# A nanobody against a Chloroflexota ester cyclase

The target was an ester cyclase from a Chloroflexota bacterium.

Target sequence: MAITSAEMKLRQSREATIREHIDAENHHDPDRAVATFSSYQASYDVPSMGEAGQPADANAVRAMWVGIITAFPDIHIEPGPLYHGDNHVFMEVQMTGTQQADFAGIPATGRSFDARVACLYEFEEDQLVCERVYFDFAGIMRQLGVLPM

Starting nanobody, numbered sequentially along the chain: QVQLVESGGGLVQAGDSLRLSCAASGRTRGLGISGWFRQALGKEREFVAVILMFLDITYYTDSVKGRFTISRDNAKNTVYLQMNSLKPEDTAVYYCARRFLFLAGSTSDPETYNYWGQGTQVTVSS

A model of the two together, with the target as the first chain:
Amino acid sequence: MAITSAEMKLRQSREATIREHIDAENHHDPDRAVATFSSYQASYDVPSMGEAGQPADANAVRAMWVGIITAFPDIHIEPGPLYHGDNHVFMEVQMTGTQQADFAGIPATGRSFDARVACLYEFEEDQLVCERVYFDFAGIMRQLGVLPM
Amino acid sequence: QVQLVESGGGLVQAGDSLRLSCAASGRTRGLGISGWFRQALGKEREFVAVILMFLDITYYTDSVKGRFTISRDNAKNTVYLQMNSLKPEDTAVYYCARRFLFLAGSTSDPETYNYWGQGTQVTVSS
Repeated sequence: MAITSAEMKLRQSREATIREHIDAENHHDPDRAVATFSSYQASYDVPSMGEAGQPADANAVRAMWVGIITAFPDIHIEPGPLYHGDNHVFMEVQMTGTQQADFAGIPATGRSFDARVACLYEFEEDQLVCERVYFDFAGIMRQLGVLPM
Repeated sequence: QVQLVESGGGLVQAGDSLRLSCAASGRTRGLGISGWFRQALGKEREFVAVILMFLDITYYTDSVKGRFTISRDNAKNTVYLQMNSLKPEDTAVYYCARRFLFLAGSTSDPETYNYWGQGTQVTVSS
């Protein structure tokens, strides 16, 4: 399958956006992270949490990241290879953190997690509009001591 | 805009039961934690019960454990507080509240809640 010059430029723009997004997250800078989304839609979708896991505007996404870095002040995301589709980019990351404050209603555990997380970045042309996040929720809860092994 | 409306309060005798309801309307997307608080005359608002709606995990303040049960009906977007074996010290205005799931901070802290109902009076006579 041949990739046109226009498609190559689109892929490069999308990758630059994703790398800036992850760098902002690893520097614990919610404003930088939110700024990587389009001006008309910033959203997350965490299917394991149903509708509760769907912050759907810039303020909600920012608040989510403030909550994450407050609860996991050492949160770190190790990026993997990027795989391009027509309107999305897929990446697996390794995510680690230690829970130092209550989060999502789970009281602080003081325990760490280390999890592989699948990230699907949805684009409209070169504009990031949603990040969909898949992970082994039960596995993370077991590592944190919330669920039995 | 989210609206929360409590119902089911009233005057009852010690030992009676009541069921409070909290109906939510509007865009409740992301509001995955629902709680009940109460405020007796001259006192600060205190935590009663919470439900984490993604797993139906519940927590209760010690004074109501075994007597009160928080539950939900997703089809009706409604959260309930079943109050059994009521005591005069349960007399208070009861408030329901909802907050976004992905926030830090204790669910027993009223400052972490984004939306509040108007309150419903529960009076338990001796």

All structures and binding effects described here were computed, not measured.

## Hydrophobic residues of CDR3 and CDR2

The first trial made the substitution Phe102→Val in the binder's CDR3, where the ring lay among target residues Val46, Met49, Gly53, Pro55, Met64 and Phe103. The modelled interaction got much weaker, and the starting design remained the running best. Valine only grazed target Ala52, Ala104 and Gly105, the binder shifted, and its Gly30 lost a backbone hydrogen bond to target Glu51. Valine was probably too short to fill the hydrophobic pocket that had held the ring.

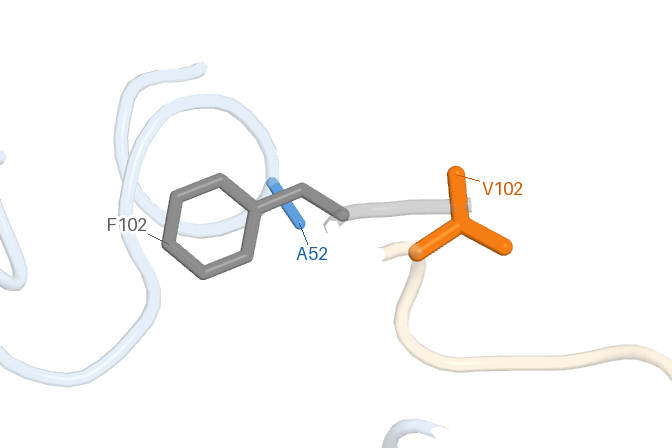
Phe102→Val near target Ala52, with the old binder laid onto the new pose, the old side chain gray, the new one orange and the target blue. Only one of the repeated predictions is pictured each time, with dashes for its possible hydrogen bonds; the text follows the consensus of the predictions, so the two can differ.

Met53→Leu changed a CDR2 residue that had no steady contact with the target. It was predicted to boost binding and became part of the running best. Leucine made no lasting contact either, but binder Tyr59 gained a hydrogen bond to the backbone of target Gly105. The benefit was presumably indirect, perhaps through the way CDR2 settled.

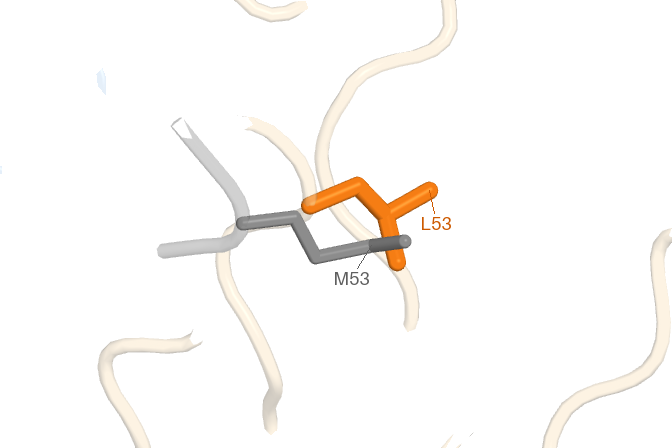
Met53→Leu, with no target residue close enough to be drawn.

Leu101→Pro replaced a CDR3 side chain that rested against target Met49, Ala52 and Ala104. The variant greatly underperformed the running best in silico. It could not be placed reliably on the target. Proline restricts the backbone and lacks an amide hydrogen, so it may have distorted the loop just ahead of binder Phe102.

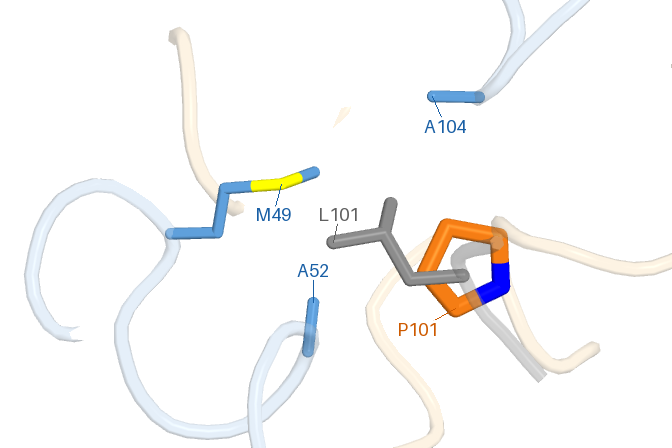
Leu101→Pro with target Met49, Ala52 and Ala104.

In CDR2, Leu52→Gly removed the side chain that lay against target Gly105. Predicted binding fell sharply. Glycine kept no steady contact, binder Tyr59 lost its hydrogen bond, and binder Phe100 and Phe102 parted from target Ala60 and Val46, respectively. Leucine had probably both covered the target's loop and supported its own neighbours.

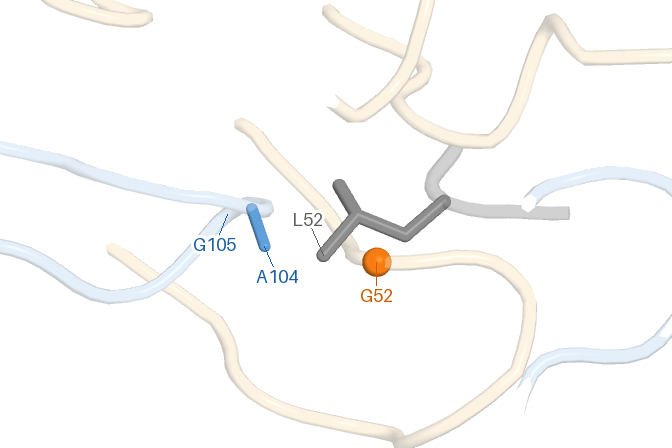
Leu52→Gly beside target Ala104 and Gly105.

Leu103→Trp altered a CDR3 residue that touched target Ala63 and shared a backbone hydrogen bond with target Ala104. The result was a far weaker modelled interaction. Tryptophan merely brushed Ala63, and the backbone bond disappeared, as did the bond from binder Tyr59. The indole was probably too bulky to let the two main chains stay paired.

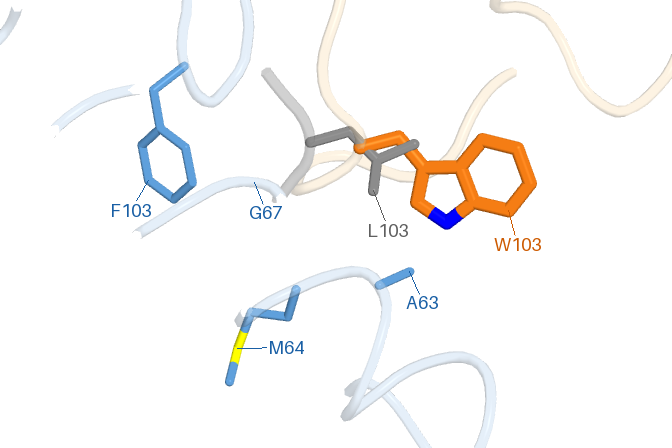
Leu103→Trp among target Ala63, Met64, Gly67 and Phe103.

Leu52→Glu put a charge where the binder's leucine met target Gly105. This substitution was predicted to diminish binding severely. No dependable pose emerged, so contacts could not explain the loss. A carboxylate is costly to strip of water, and together with the glycine result this suggested a need for nonpolar bulk.

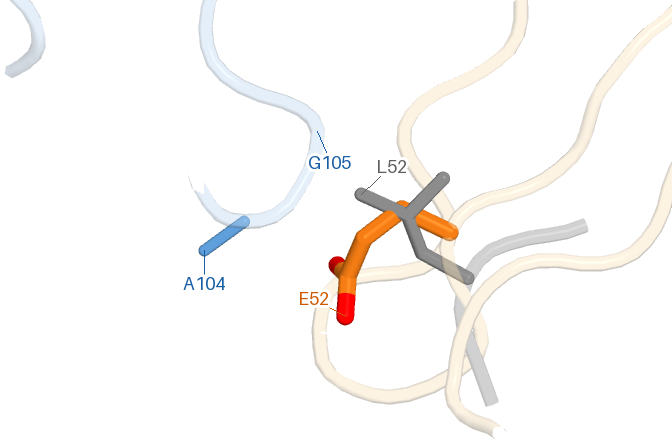
Leu52→Glu beside target Ala104 and Gly105.

## CDR3 along the target's helix

Arg99→Leu changed a residue near the base of CDR3 that made no lasting target contact. The variant underperformed the running best in silico. Leucine also stayed clear of the target, but binder Phe100 moved from target Ala60 to Ala63 and Met64, while binder Phe102 and Leu103 lost touch with target Val46 and Ala63, respectively. The arginine may have helped to shape the loop.

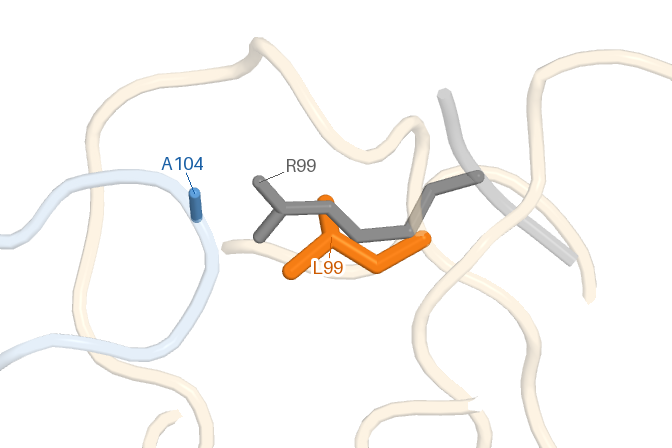
Arg99→Leu with target Ala104.

Ala104→Arg lengthened a binder side chain that sat against Gly67 and Thr70 on a target helix. The modelled interaction weakened greatly. Arginine kept only the Thr70 contact, and the hydrogen bond from binder Tyr59 was lost. A glycine leaves a shallow hollow in a helix surface, which probably suited a methyl group much better than a long, charged chain.

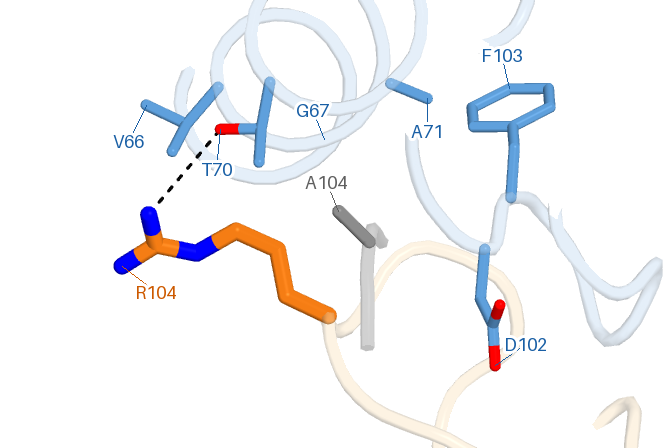
Binder Ala104→Arg with target Val66, Gly67, Thr70, Ala71, Asp102 and Phe103.

Leu103→Phe returned to the binder residue that touched target Ala63 and bonded to the backbone of target Ala104. Predicted binding diminished, though less than with tryptophan. The ring kept its contact with Ala63, but the backbone bond and the bond from binder Tyr59 were again lost. Both aromatic replacements thus seemed to disturb the main-chain pairing, with the larger ring doing more harm overall.

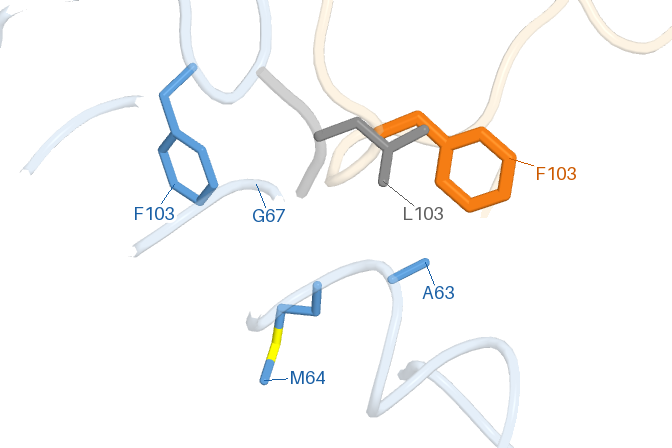
Binder Leu103→Phe among target Ala63, Met64, Gly67 and Phe103.

## Around target Met49 and Gln54

Phe54→Ile exchanged a CDR2 ring that lay against target Met49 and Phe137. In silico, the variant underperformed by a wide margin. Isoleucine reached Met49 but not Phe137, and hydrogen bonds from binder Arg29 and Tyr59 vanished. Hydrophobicity alone was apparently insufficient without the reach and flat face of the ring.

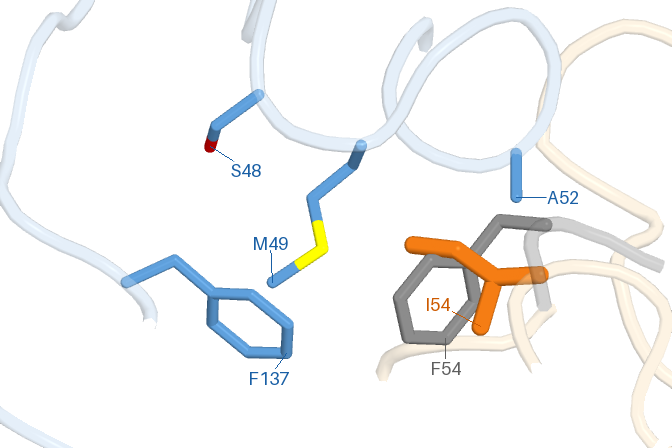
Phe54→Ile with target Ser48, Met49, Ala52 and Phe137.

Phe102→Ser put a small polar group in place of the CDR3 ring surrounded by target Met49, Pro55, Met64, Phe103 and their neighbours. The modelled interaction got much weaker. Like valine, serine only skimmed target Ala52, Ala104 and Gly105. The binder shifted and lost its CDR1 hydrogen bonds to target Glu51 and Gln54, reinforcing the inference that the ring anchored the pose.

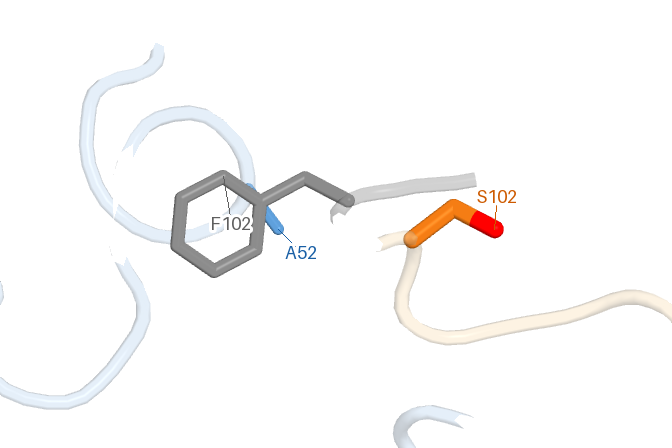
Phe102→Ser near target Ala52, with the old binder laid onto the new pose.

In CDR1, Arg29→Gly removed a side chain that hydrogen-bonded to target Gln54 and leaned on both Gln54 and Ala56. Predicted binding was essentially unchanged, and the running best kept its arginine. Glycine made only glancing contact with target Glu51, Gln54 and Pro55. The arginine's bond may have been worth little because water could satisfy the same groups.

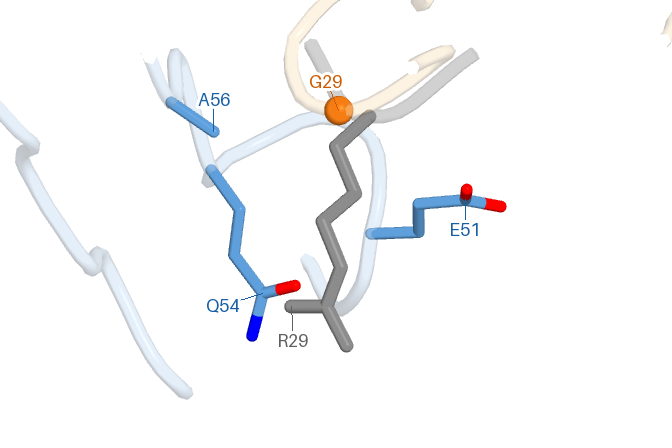
Arg29→Gly with target Glu51, Gln54 and Ala56.

Phe54→Leu placed a differently branched side chain at the binder position facing target Met49 and Phe137. It was predicted to diminish binding greatly. The variant had no reliable placement from which to read contacts, but the outcome was consistent with a need for an aromatic ring.

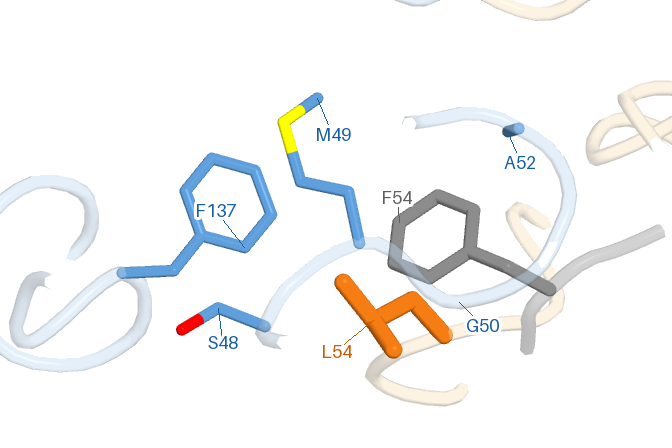
Phe54→Leu with target Ser48, Met49, Gly50, Ala52 and Phe137.

Phe54→Asp swapped the same ring, with its contacts to target Met49 and Phe137, for a short acid. A much weaker modelled interaction followed. Aspartate retained Met49 and lost Phe137, as isoleucine had. Charge probably suited this nonpolar patch poorly, although the feature common to all these replacements was the missing ring.

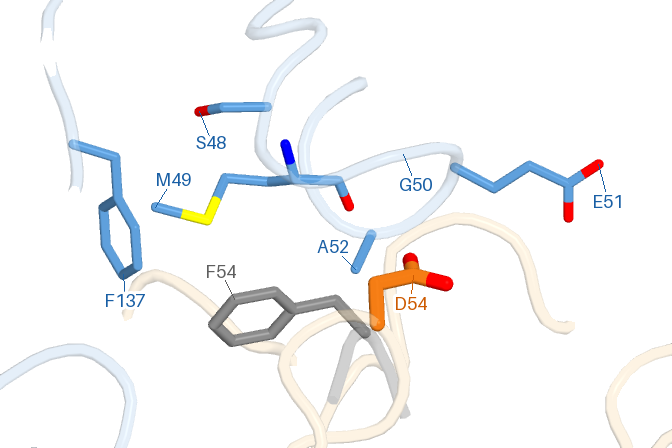
Phe54→Asp with target Ser48 through Ala52 and Phe137.

## CDR3 and its neighbouring loops

Leu101→Ala shortened the CDR3 side chain that touched target Met49, Ala52 and Ala104. The variant outperformed the running best in silico and replaced it, carrying Leu53 along. Alanine touched those residues only lightly, but binder Phe54 now reached target Ala52 and Ala104, while binder Arg29 lost its hydrogen bond to target Gln54. Trimming the leucine probably made room for the ring without the backbone constraint of proline.

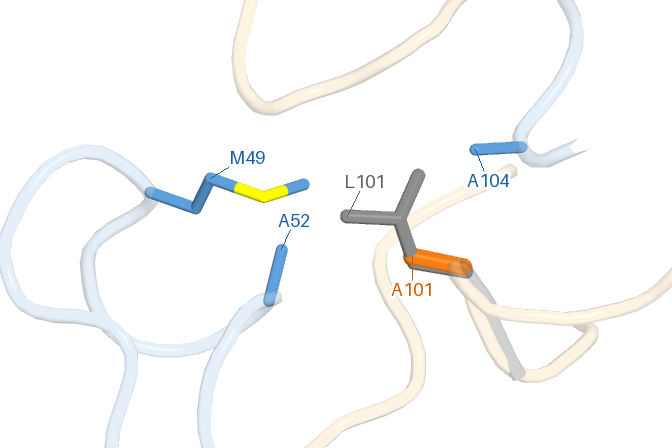
Leu101→Ala with target Met49, Ala52 and Ala104.

Arg29→Phe changed the CDR1 residue that by then lay against target Glu51, Gln54 and Ala56. Predicted binding dropped steeply. The ring only brushed target Pro47, the pose moved, and the backbone bond between binder Gly30 and target Glu51 broke. Since glycine had been tolerated in the earlier design, the likelier cause was the added rigid, nonpolar bulk rather than the missing arginine.

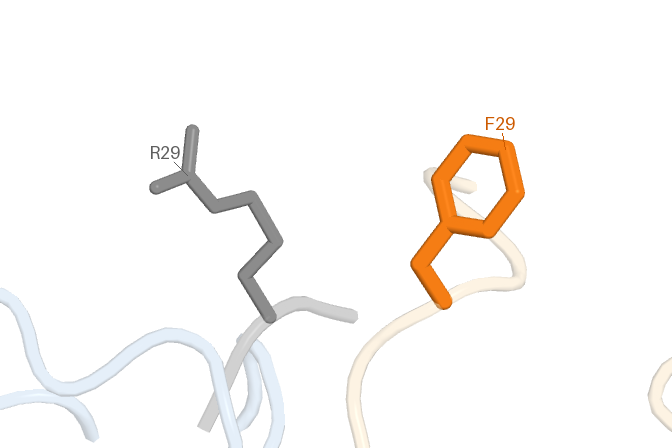
Arg29→Phe, with the old binder laid onto the new pose and no target residue close enough to be drawn.

Gly105→Ala added a methyl group to a CDR3 residue whose backbone bonded to that of target Asp102. The modelled interaction got stronger, and the substitution joined the running best. Alanine kept only faint contact with Asp102, and binder Phe102 and Leu103 lost target Val46 and Ala63, respectively. Binder Phe100, however, gained target Pro55, Ala63 and Met64. A less flexible loop may have favored this packing enough to outweigh the lost bond.

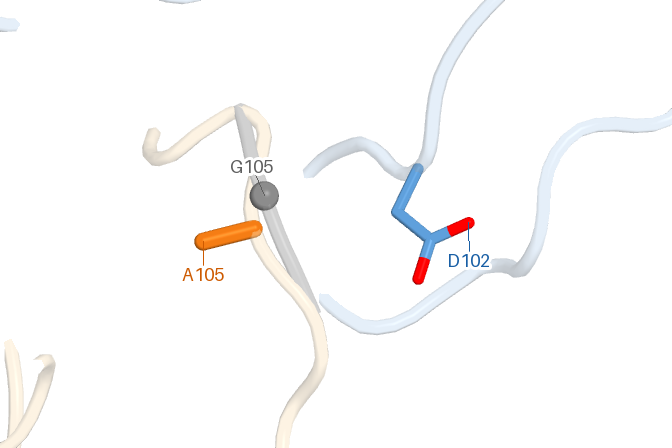
Binder Gly105→Ala beside target Asp102.

Phe54→Leu was then tried in this new background, where the binder's ring touched target Met49, Ala52, Ala104 and Phe137. The variant heavily underperformed the running best in silico. Once more it could not be positioned with confidence, suggesting that the CDR3 substitutions had not relieved the need for the ring.

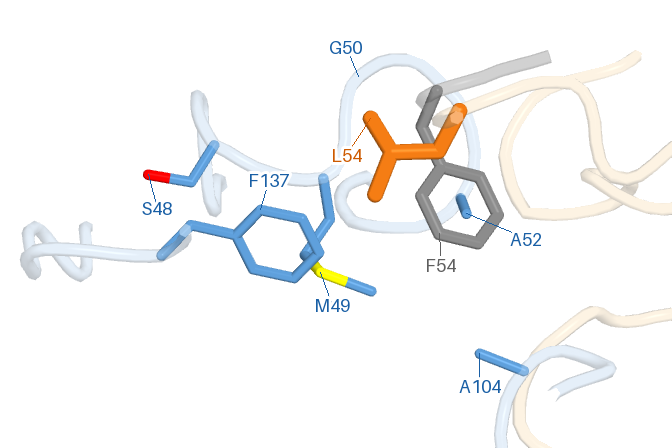
Phe54→Leu with target Ser48, Met49, Gly50, Ala52, Ala104 and Phe137.

## The interface as a whole

The best design overall carried Met53→Leu/Leu101→Ala/Gly105→Ala. It far outperformed the starting nanobody in silico, and its interface was predicted with confidence.

Final sequence: QVQLVESGGGLVQAGDSLRLSCAASGRTRGLGISGWFRQALGKEREFVAVILLFLDITYYTDSVKGRFTISRDNAKNTVYLQMNSLKPEDTAVYYCARRFAFLAASTSDPETYNYWGQGTQVTVSS

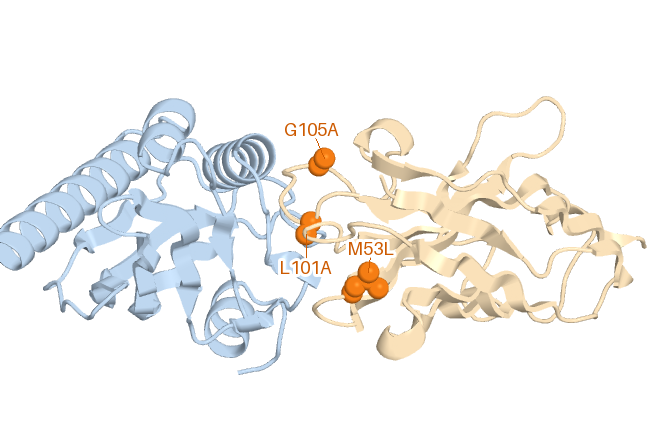
The final complex, with the target pale blue, the binder pale orange and the side chains that differ from the start as orange spheres.

The predictions favored a binder built around two aromatic anchors: Phe102 among target Met49, Gly53, Pro55, Met64 and Phe103, and Phe54 against target Met49, Ala52, Ala104 and Phe137. Neither tolerated the aliphatic or polar replacements tried. Around them, the preferred binder residues were a nonpolar Leu52 over target Gly105, a small Ala104 against target Gly67 and Thr70, and Leu103, which preserved the backbone bond to target Ala104. Binder Phe100 added packing, and Thr28, Gly30 and Tyr59 added hydrogen bonds, although none of these was tested by substitution.

The predictions also favored alanine at binder positions 101 and 105, leucine at 53 and arginine at 99. These residues touched the target little or not at all, and probably acted by positioning their neighbours. Position 29 accepted arginine or glycine in the background tested. Besides the loss of either anchor, the computed outcomes argued against glycine or glutamate at 52, proline at 101, aromatic bulk at 29 or 103, and a long, charged side chain at 104.